The target is a bacterial L-rhamnose mutarotase, an enzyme that interconverts the α and β anomers of rhamnose. The site is a hydrophobic patch of strand and loop residues, bordered by helices and loops carrying charged side chains.

Target sequence: MARVGFTMKIKPEYREEYLKIHENVDHPLIDEYRRLGVNNYAIYLAEDGTLFAFLECDDFEAYKKAVEGSPNQKAWGTKVYHMFDIKPDQPGGLVMLTEAFHMDQKTP

Starting design, an 80-residue, three-helix minibinder: SGADEARARARAERFLLTFWLVLQFLRGTDDPDEVRAALRRWTRLVRDFEGMSAEARRKANRLIDRLRALLREREREAAQ

All structures and outcomes here come from comparing computed models, and none is measured.

At the start, binder helix 1 lays L17, L21 and F25 across target V4, F6, M8, F60, F84, L94 and M96, while its W20 leans on target Y63, K64, V67 and E68. Helix 2 meets target Y81 and the loop around D89, and helix 3 reaches target E68. Each step mutates the parent sequence, meaning the best design so far, and mutations always refer to the binder.

Step 1 is R14Y+L23I+E77R. R14 rests on target M96 and hydrogen-bonds to its backbone and to T98, E77 grazes target K74, and L23 has no lasting contact. The variant's predicted affinity decreases relative to the parent sequence. Y14 keeps the packing but neither hydrogen bond, and R77 makes no stable contact. The lost polar contacts may be the cost, though no mutation is isolated.

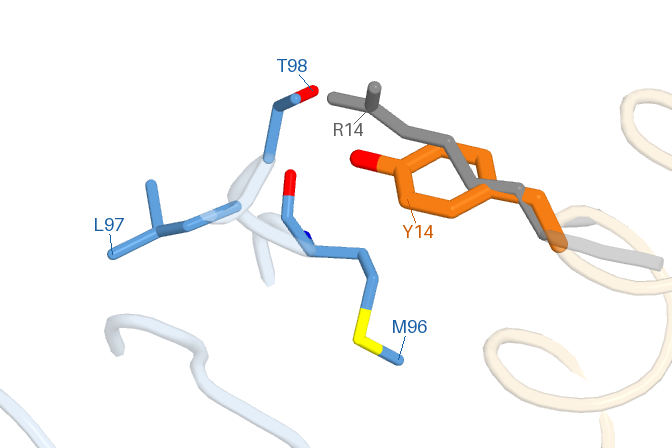
R14Y beside target M96 and T98, with the old side chain gray, the new one orange and target residues blue. Each close-up shows one of several predicted models, with close polar atoms joined by dashes; the text follows the consensus of the predictions, so the two can differ.

Step 2 is V22F+L26F+R41Q. V22 sits against target P88, D89 and L94, and L26 against target Y81, while R41 touches target P91 and hydrogen-bonds to the D89 backbone. The variant's modeled grip loosens sharply. It cannot be placed reliably on the target, perhaps because the added rings crowd a closely fitted face.

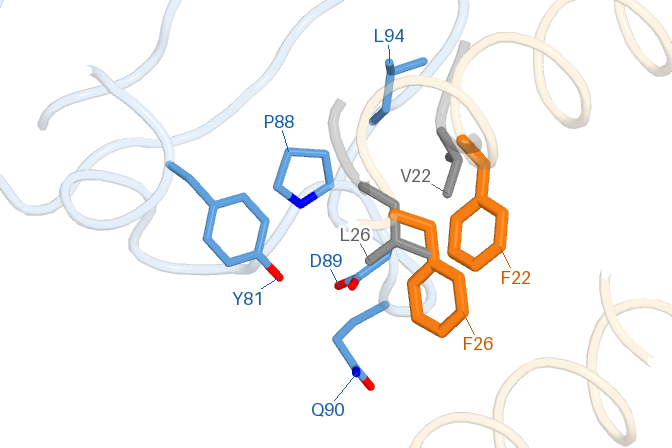
V22F+L26F with target Y81, P88, D89 and L94.

Step 3 is L17D, at a leucine touching target V4, F60 and M96. When it is modeled, the complex is stabilized, and the variant becomes the parent sequence. D17 still touches target F60 and forms a salt bridge with K64, despite the like charge of E61 nearby. Binder W20 trades its contacts with target E68 for packing on F60. Position 17 seems to lie at the rim of the patch, where a charge pair can repay lost hydrophobic contact.

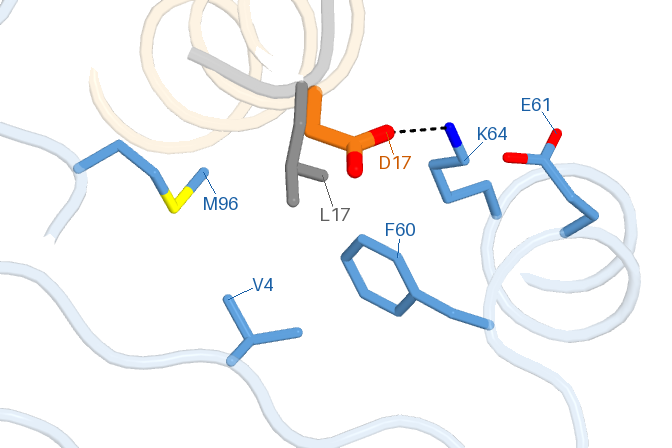
L17D among target V4, F60, E61, K64 and M96.

Step 4 is R14M+L26F+E34M. R14 hydrogen-bonds to target M96 and T98, while L26 and E34 both lie on target Y81, the glutamate also hydrogen-bonding to it. The predicted outcome is a large loss of affinity. No dependable binding mode emerges. Methionine is a poor substitute for hydrogen-bonding side chains, but any of these mutations could be responsible.

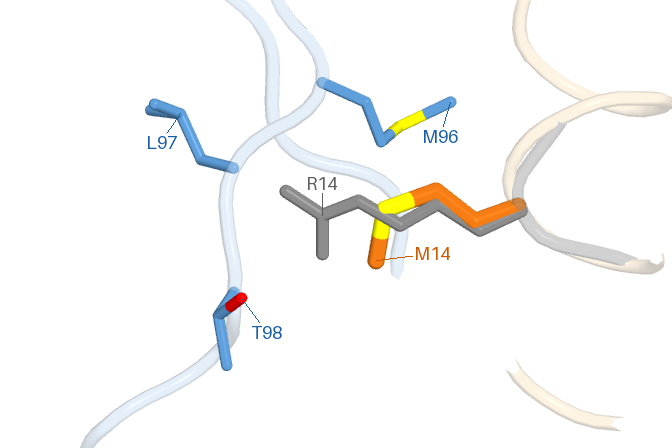
R14M laid onto the earlier design's pose, near target M96 and T98.

Step 5 is L26F alone, changing the leucine that lies on target Y81. If it is made, binding is predicted to be far poorer. This mutation is enough to leave the binder's position uncertain, so it could also account for steps 2 and 4. The space beside target Y81 probably fits a leucine but not a larger, rigid ring.

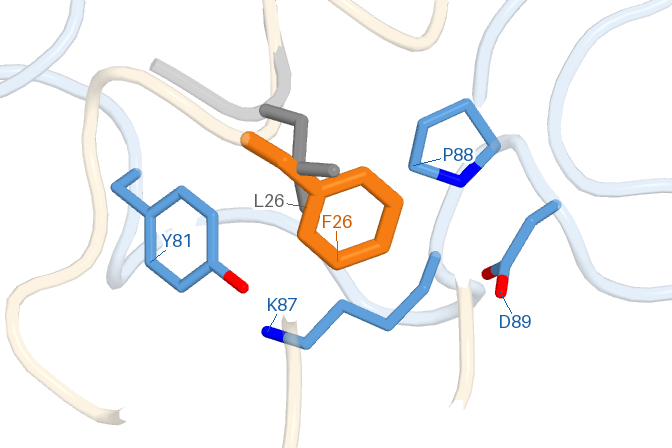
L26F near target Y81, K87, P88 and D89.

Step 6 is T18R+F25L+E34D+R40E. T18 brushes target L94 and M96, F25 covers target F6, M8, P88 and L94, E34 holds target Y81, and R40 has no regular partner. With these mutations introduced, computed affinity rises, and all are carried forward. D34 keeps its hydrogen bond to target Y81 and adds a salt bridge to K87. R18 settles on target M96, L25 exchanges target F6 for F84, and E40 stays out of contact. Binder R14 loses its bond to the target M96 backbone. The new salt bridge and packing plausibly help, but the credit belongs to the set.

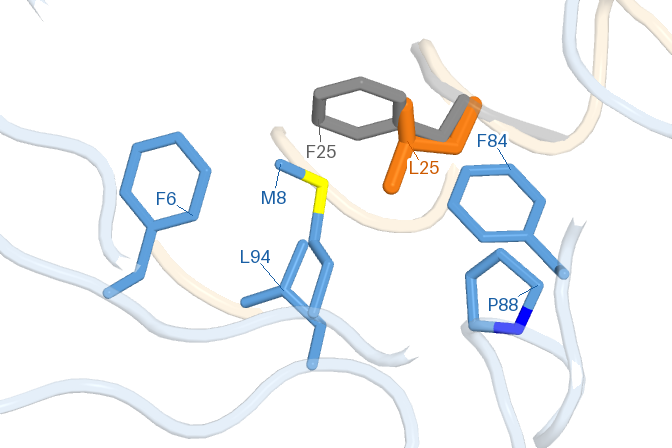
F25L among target F6, M8, F84, P88 and L94.

Step 7 is V22N+R27T+A37N+A38R. V22 contacts target P88, D89 and L94, and R27 touches target G69 and hydrogen-bonds to the S70 backbone. A38 rests on target D89, which A37 only skims. Predicted affinity decreases greatly relative to the parent sequence. N22 and T27 hardly reach the target. N37 meets target P88 and R38 bonds to the target K87 backbone, but binder L25 and D34 lose packing on that same loop. Polar or bulky replacements probably disturb the close fit there.

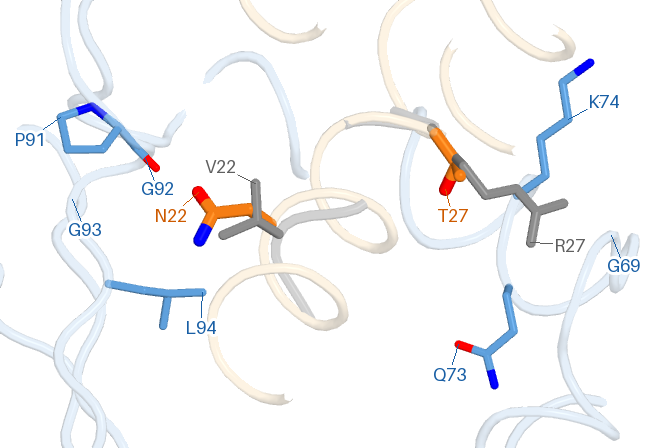
V22N+R27T near target G69, K74, G92, G93 and L94.

Step 8 is E13K+I64L+R74V. Binder E13 and I64 have no stable target contacts, and binder R74 sits near the positive charge of target K74. The variant's predicted grip tightens, making it the new parent sequence. None of the new side chains holds the target, but binder E77 gains a salt bridge to target K74, and R14 regains its bond to the target M96 backbone. Relief of charge repulsion is a likely explanation, although R74V is not tested alone.

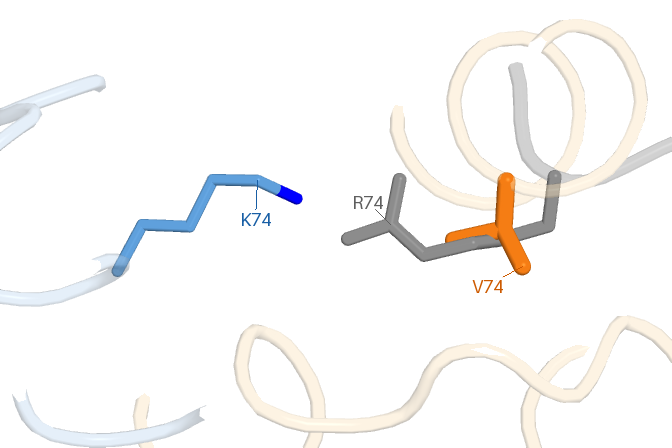
Binder mutation R74V beside target K74.

Step 9 is E5R+R9E+D33E, all at positions without a consistent target partner. In the model, the complex is essentially unaffected, and the parent sequence stays. The replacements also find no partner, suggesting that these side chains matter little to the interface.

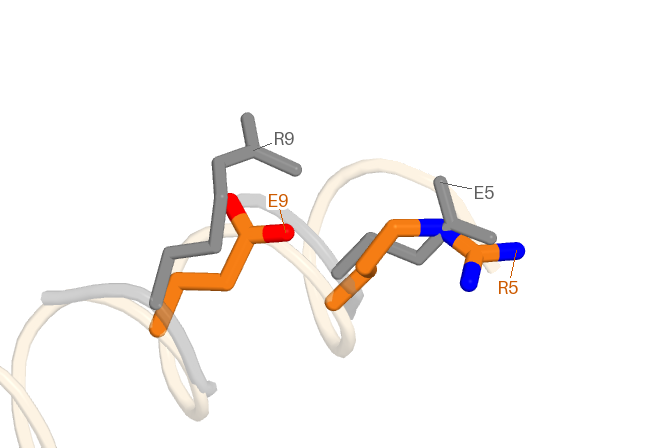
E5R+R9E, with no target residue close enough to draw.

Step 10 is L45E, at a helix 2 leucine with no lasting target contact. The prediction is no appreciable change in affinity, and the mutation is not kept. E45 also stays off the target. Binder R18 gains a hydrogen bond to the target L94 backbone, apparently too little to shift the result.

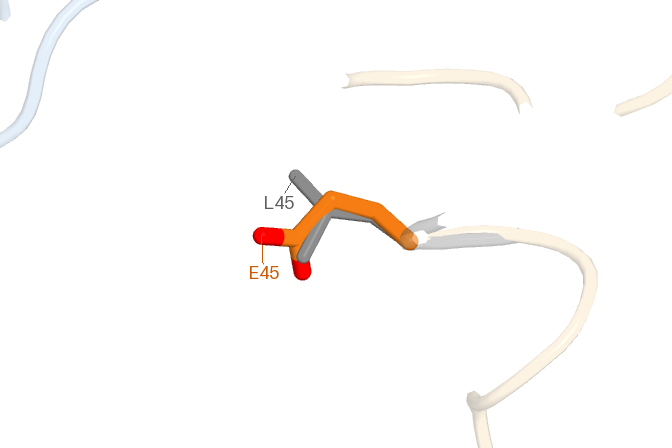
L45E, with no target residue near enough to show.

Step 11 is R14F+L26F+R27Y. R14 bonds to target M96 and T98, L26 lies on target Y81, and R27 engages target G69, S70 and K74. If these mutations are made, binding is expected to be much poorer. The model finds no trustworthy placement. L26F does the same alone, so this says little about the other aromatic substitutions.

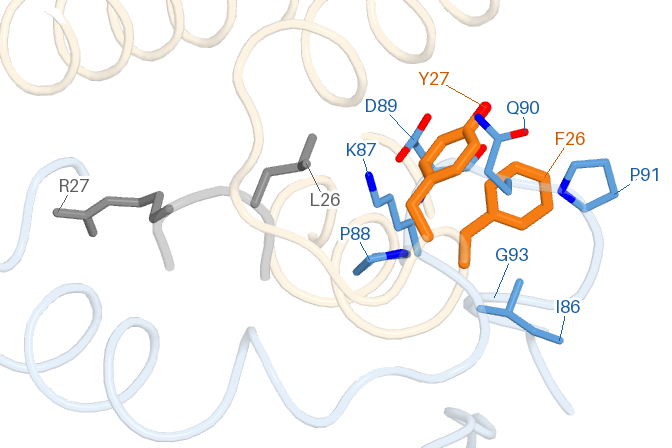
L26F+R27Y laid onto the earlier design's pose, near target K87, P88, D89 and Q90.

Step 12 is W42L+L45E+D48E. W42 just reaches target D89, while L45 and D48 make no sustained contact. With these introduced, predicted affinity rises, and the variant becomes the parent sequence. The new residues do not engage the target, but binder R18 now hydrogen-bonds to the backbones of target D89 and L94. Binder R41 gives up target P91 and its D89 backbone bond to pack on D89, and R14 loses its bond to the target M96 backbone. The benefit looks indirect, perhaps a resettling against the loop. Since L45E alone is neutral, W42L or D48E is probably needed.

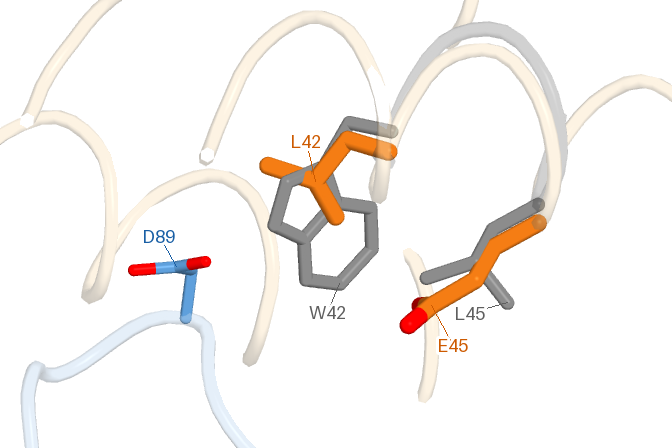
W42L+L45E with target D89.

Step 13 is L25M+D34N+R41K+E77D. L25 sits among target M8, F84, P88 and L94, while D34, R41 and E77 form salt bridges with target K87, D89 and K74, respectively. The variant's computed affinity decreases relative to the parent sequence. M25 keeps the same neighbors, but the salt bridges disappear, along with binder R18's backbone bonds. These losses likely explain the drop. Asparagine lacks the charge, while K41 and D77 suggest that shape and reach matter even when charge is conserved.

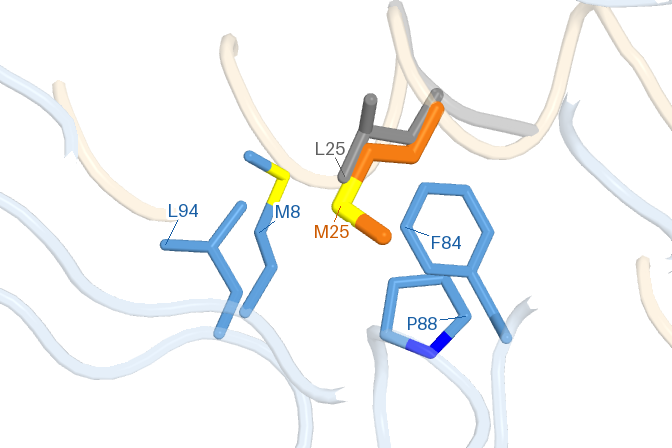
L25M among target M8, F84, P88 and L94.

Step 14 is L25D, replacing the same leucine against target M8, F84, P88 and L94. The modeled grip neither tightens nor loosens noticeably, so leucine stays. D25 retains only target F84 and P88, and binder R27 gains a backbone hydrogen bond with target K74. The contacts do not fully explain why a charge is tolerated in such hydrophobic surroundings.

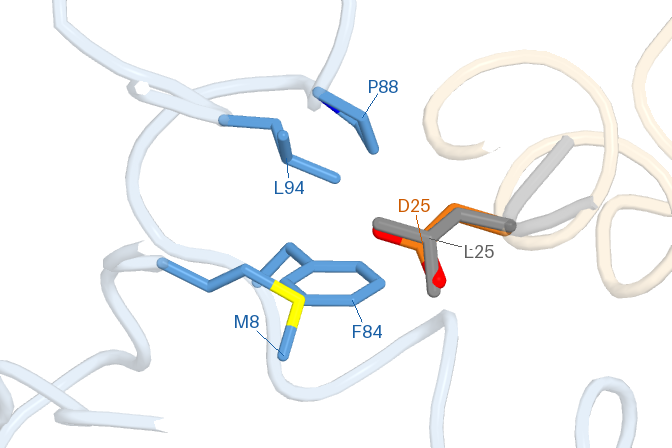
L25D with target M8, F84, P88 and L94.

Step 15 is R18E+L21V+R41F+E73R. R18 bonds to the target backbone at D89 and L94, and L21 nestles against target F6, L94 and M96. R41 pairs with target D89, and E73 with target K74. When the set is modeled, the complex is strongly destabilized. E18 finds the target M96 backbone, but V21 reaches only target L94, F41 cannot form a salt bridge, and R73 faces target K74 with a like charge. Binder D17 and W20 also slip off target F60. Lost packing and charge pairing probably outweigh the new contacts, which include a salt bridge from binder K13 to target E61.

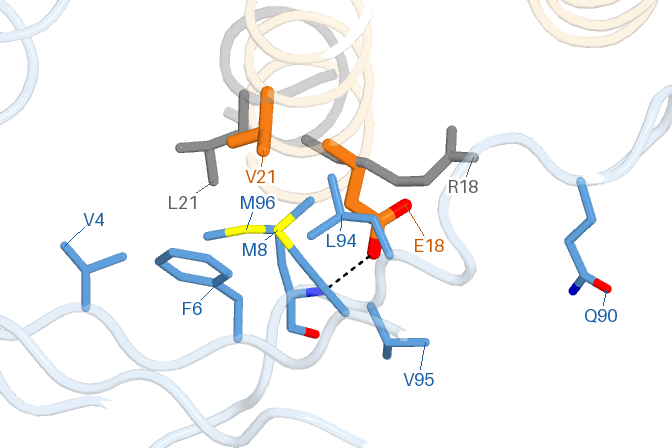
R18E+L21V near target F6, L94, V95 and M96.

Step 16 is R66K, at an arginine that packs and forms a salt bridge with target E68. If it is made, binding is predicted to be comparable, and the parent sequence is retained. K66 preserves both interactions, while binder R27 leaves target G69 and S70 to pair with E68 too. Either positive side chain appears to serve at position 66.

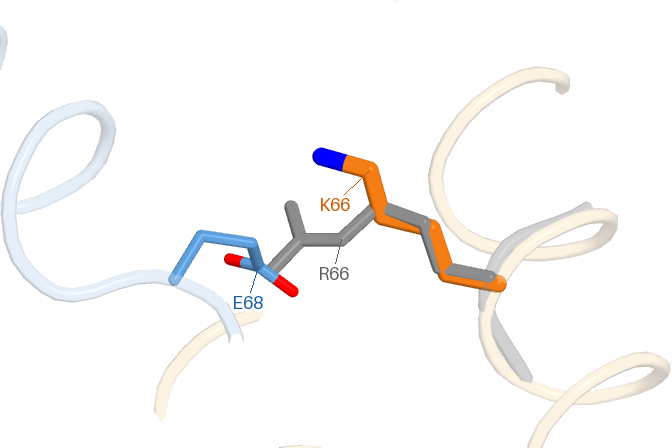
R66K beside target E68.

Step 17 is D17T+R27Y+E73Q. D17 pairs with target K64, E73 pairs with target K74, and R27 contacts target G69, S70 and K74. With these introduced, predicted affinity falls steeply. The binding geometry becomes too uncertain to read. Removing the salt bridges and adding a ring at position 27 could each contribute.

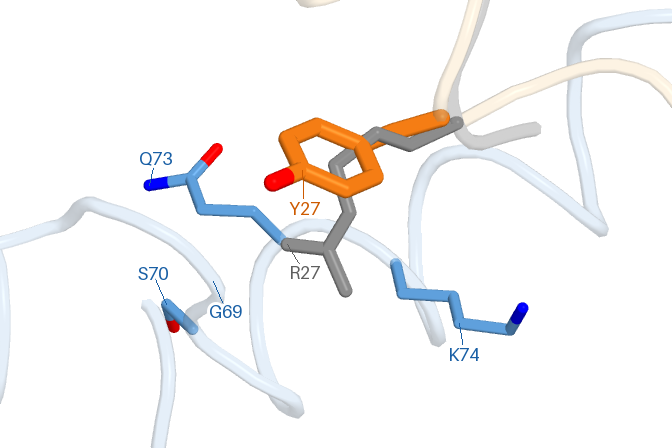
R27Y laid onto the earlier design's pose, near target G69, S70, Q73 and K74.

The best design overall is the one from step 12, which is predicted to bind far better than the start. It carries E13K+L17D+T18R+F25L+E34D+R40E+W42L+L45E+D48E+I64L+R74V.

Final sequence: SGADEARARARAKRFLDRFWLVLQLLRGTDDPDDVRAALERLTREVREFEGMSAEARRKANRLLDRLRALLREVEREAAQ

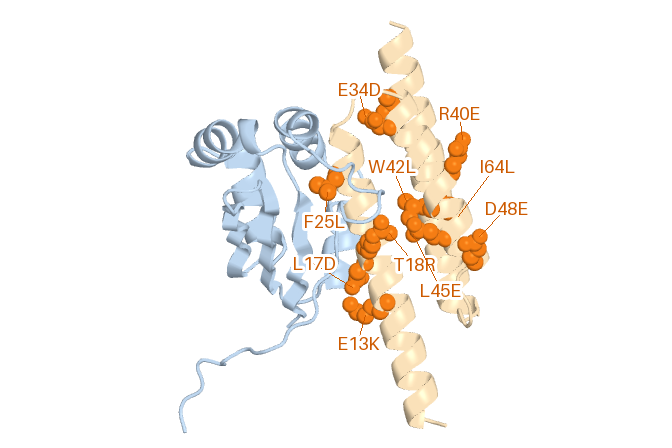
The final complex, with the target pale blue, the binder pale orange and side chains that differ from the start as orange spheres.

The predictions favor a closely fitted hydrophobic face on binder helix 1, with W20 against target F60, Y63 and V67, L21 on target F6, L94 and M96, V22 on target P88, and L26 on target Y81. Phenylalanine at binder position 26 is the clearest thing to avoid, whereas position 25 accepts leucine or even aspartate. Changes at 21, 22, 27 and 38 fare badly, though only in combinations, so keeping leucine, valine, arginine and alanine there is the cautious choice.

Around that face, the predictions favor complementary charges. These are aspartate at binder 17 for target K64, aspartate at 34 for target K87, glutamates at 73 and 77 for target K74, arginine at 41 for target D89, and arginine or lysine at 66 for target E68. Only the benefit at 17 is shown by a single mutation. Binder arginines at 14 and 18 cover target M96, with R18 also bonding to the loop backbone. The better-predicted designs preserve these salt bridges and keep positive charge on binder helix 3 away from target K74.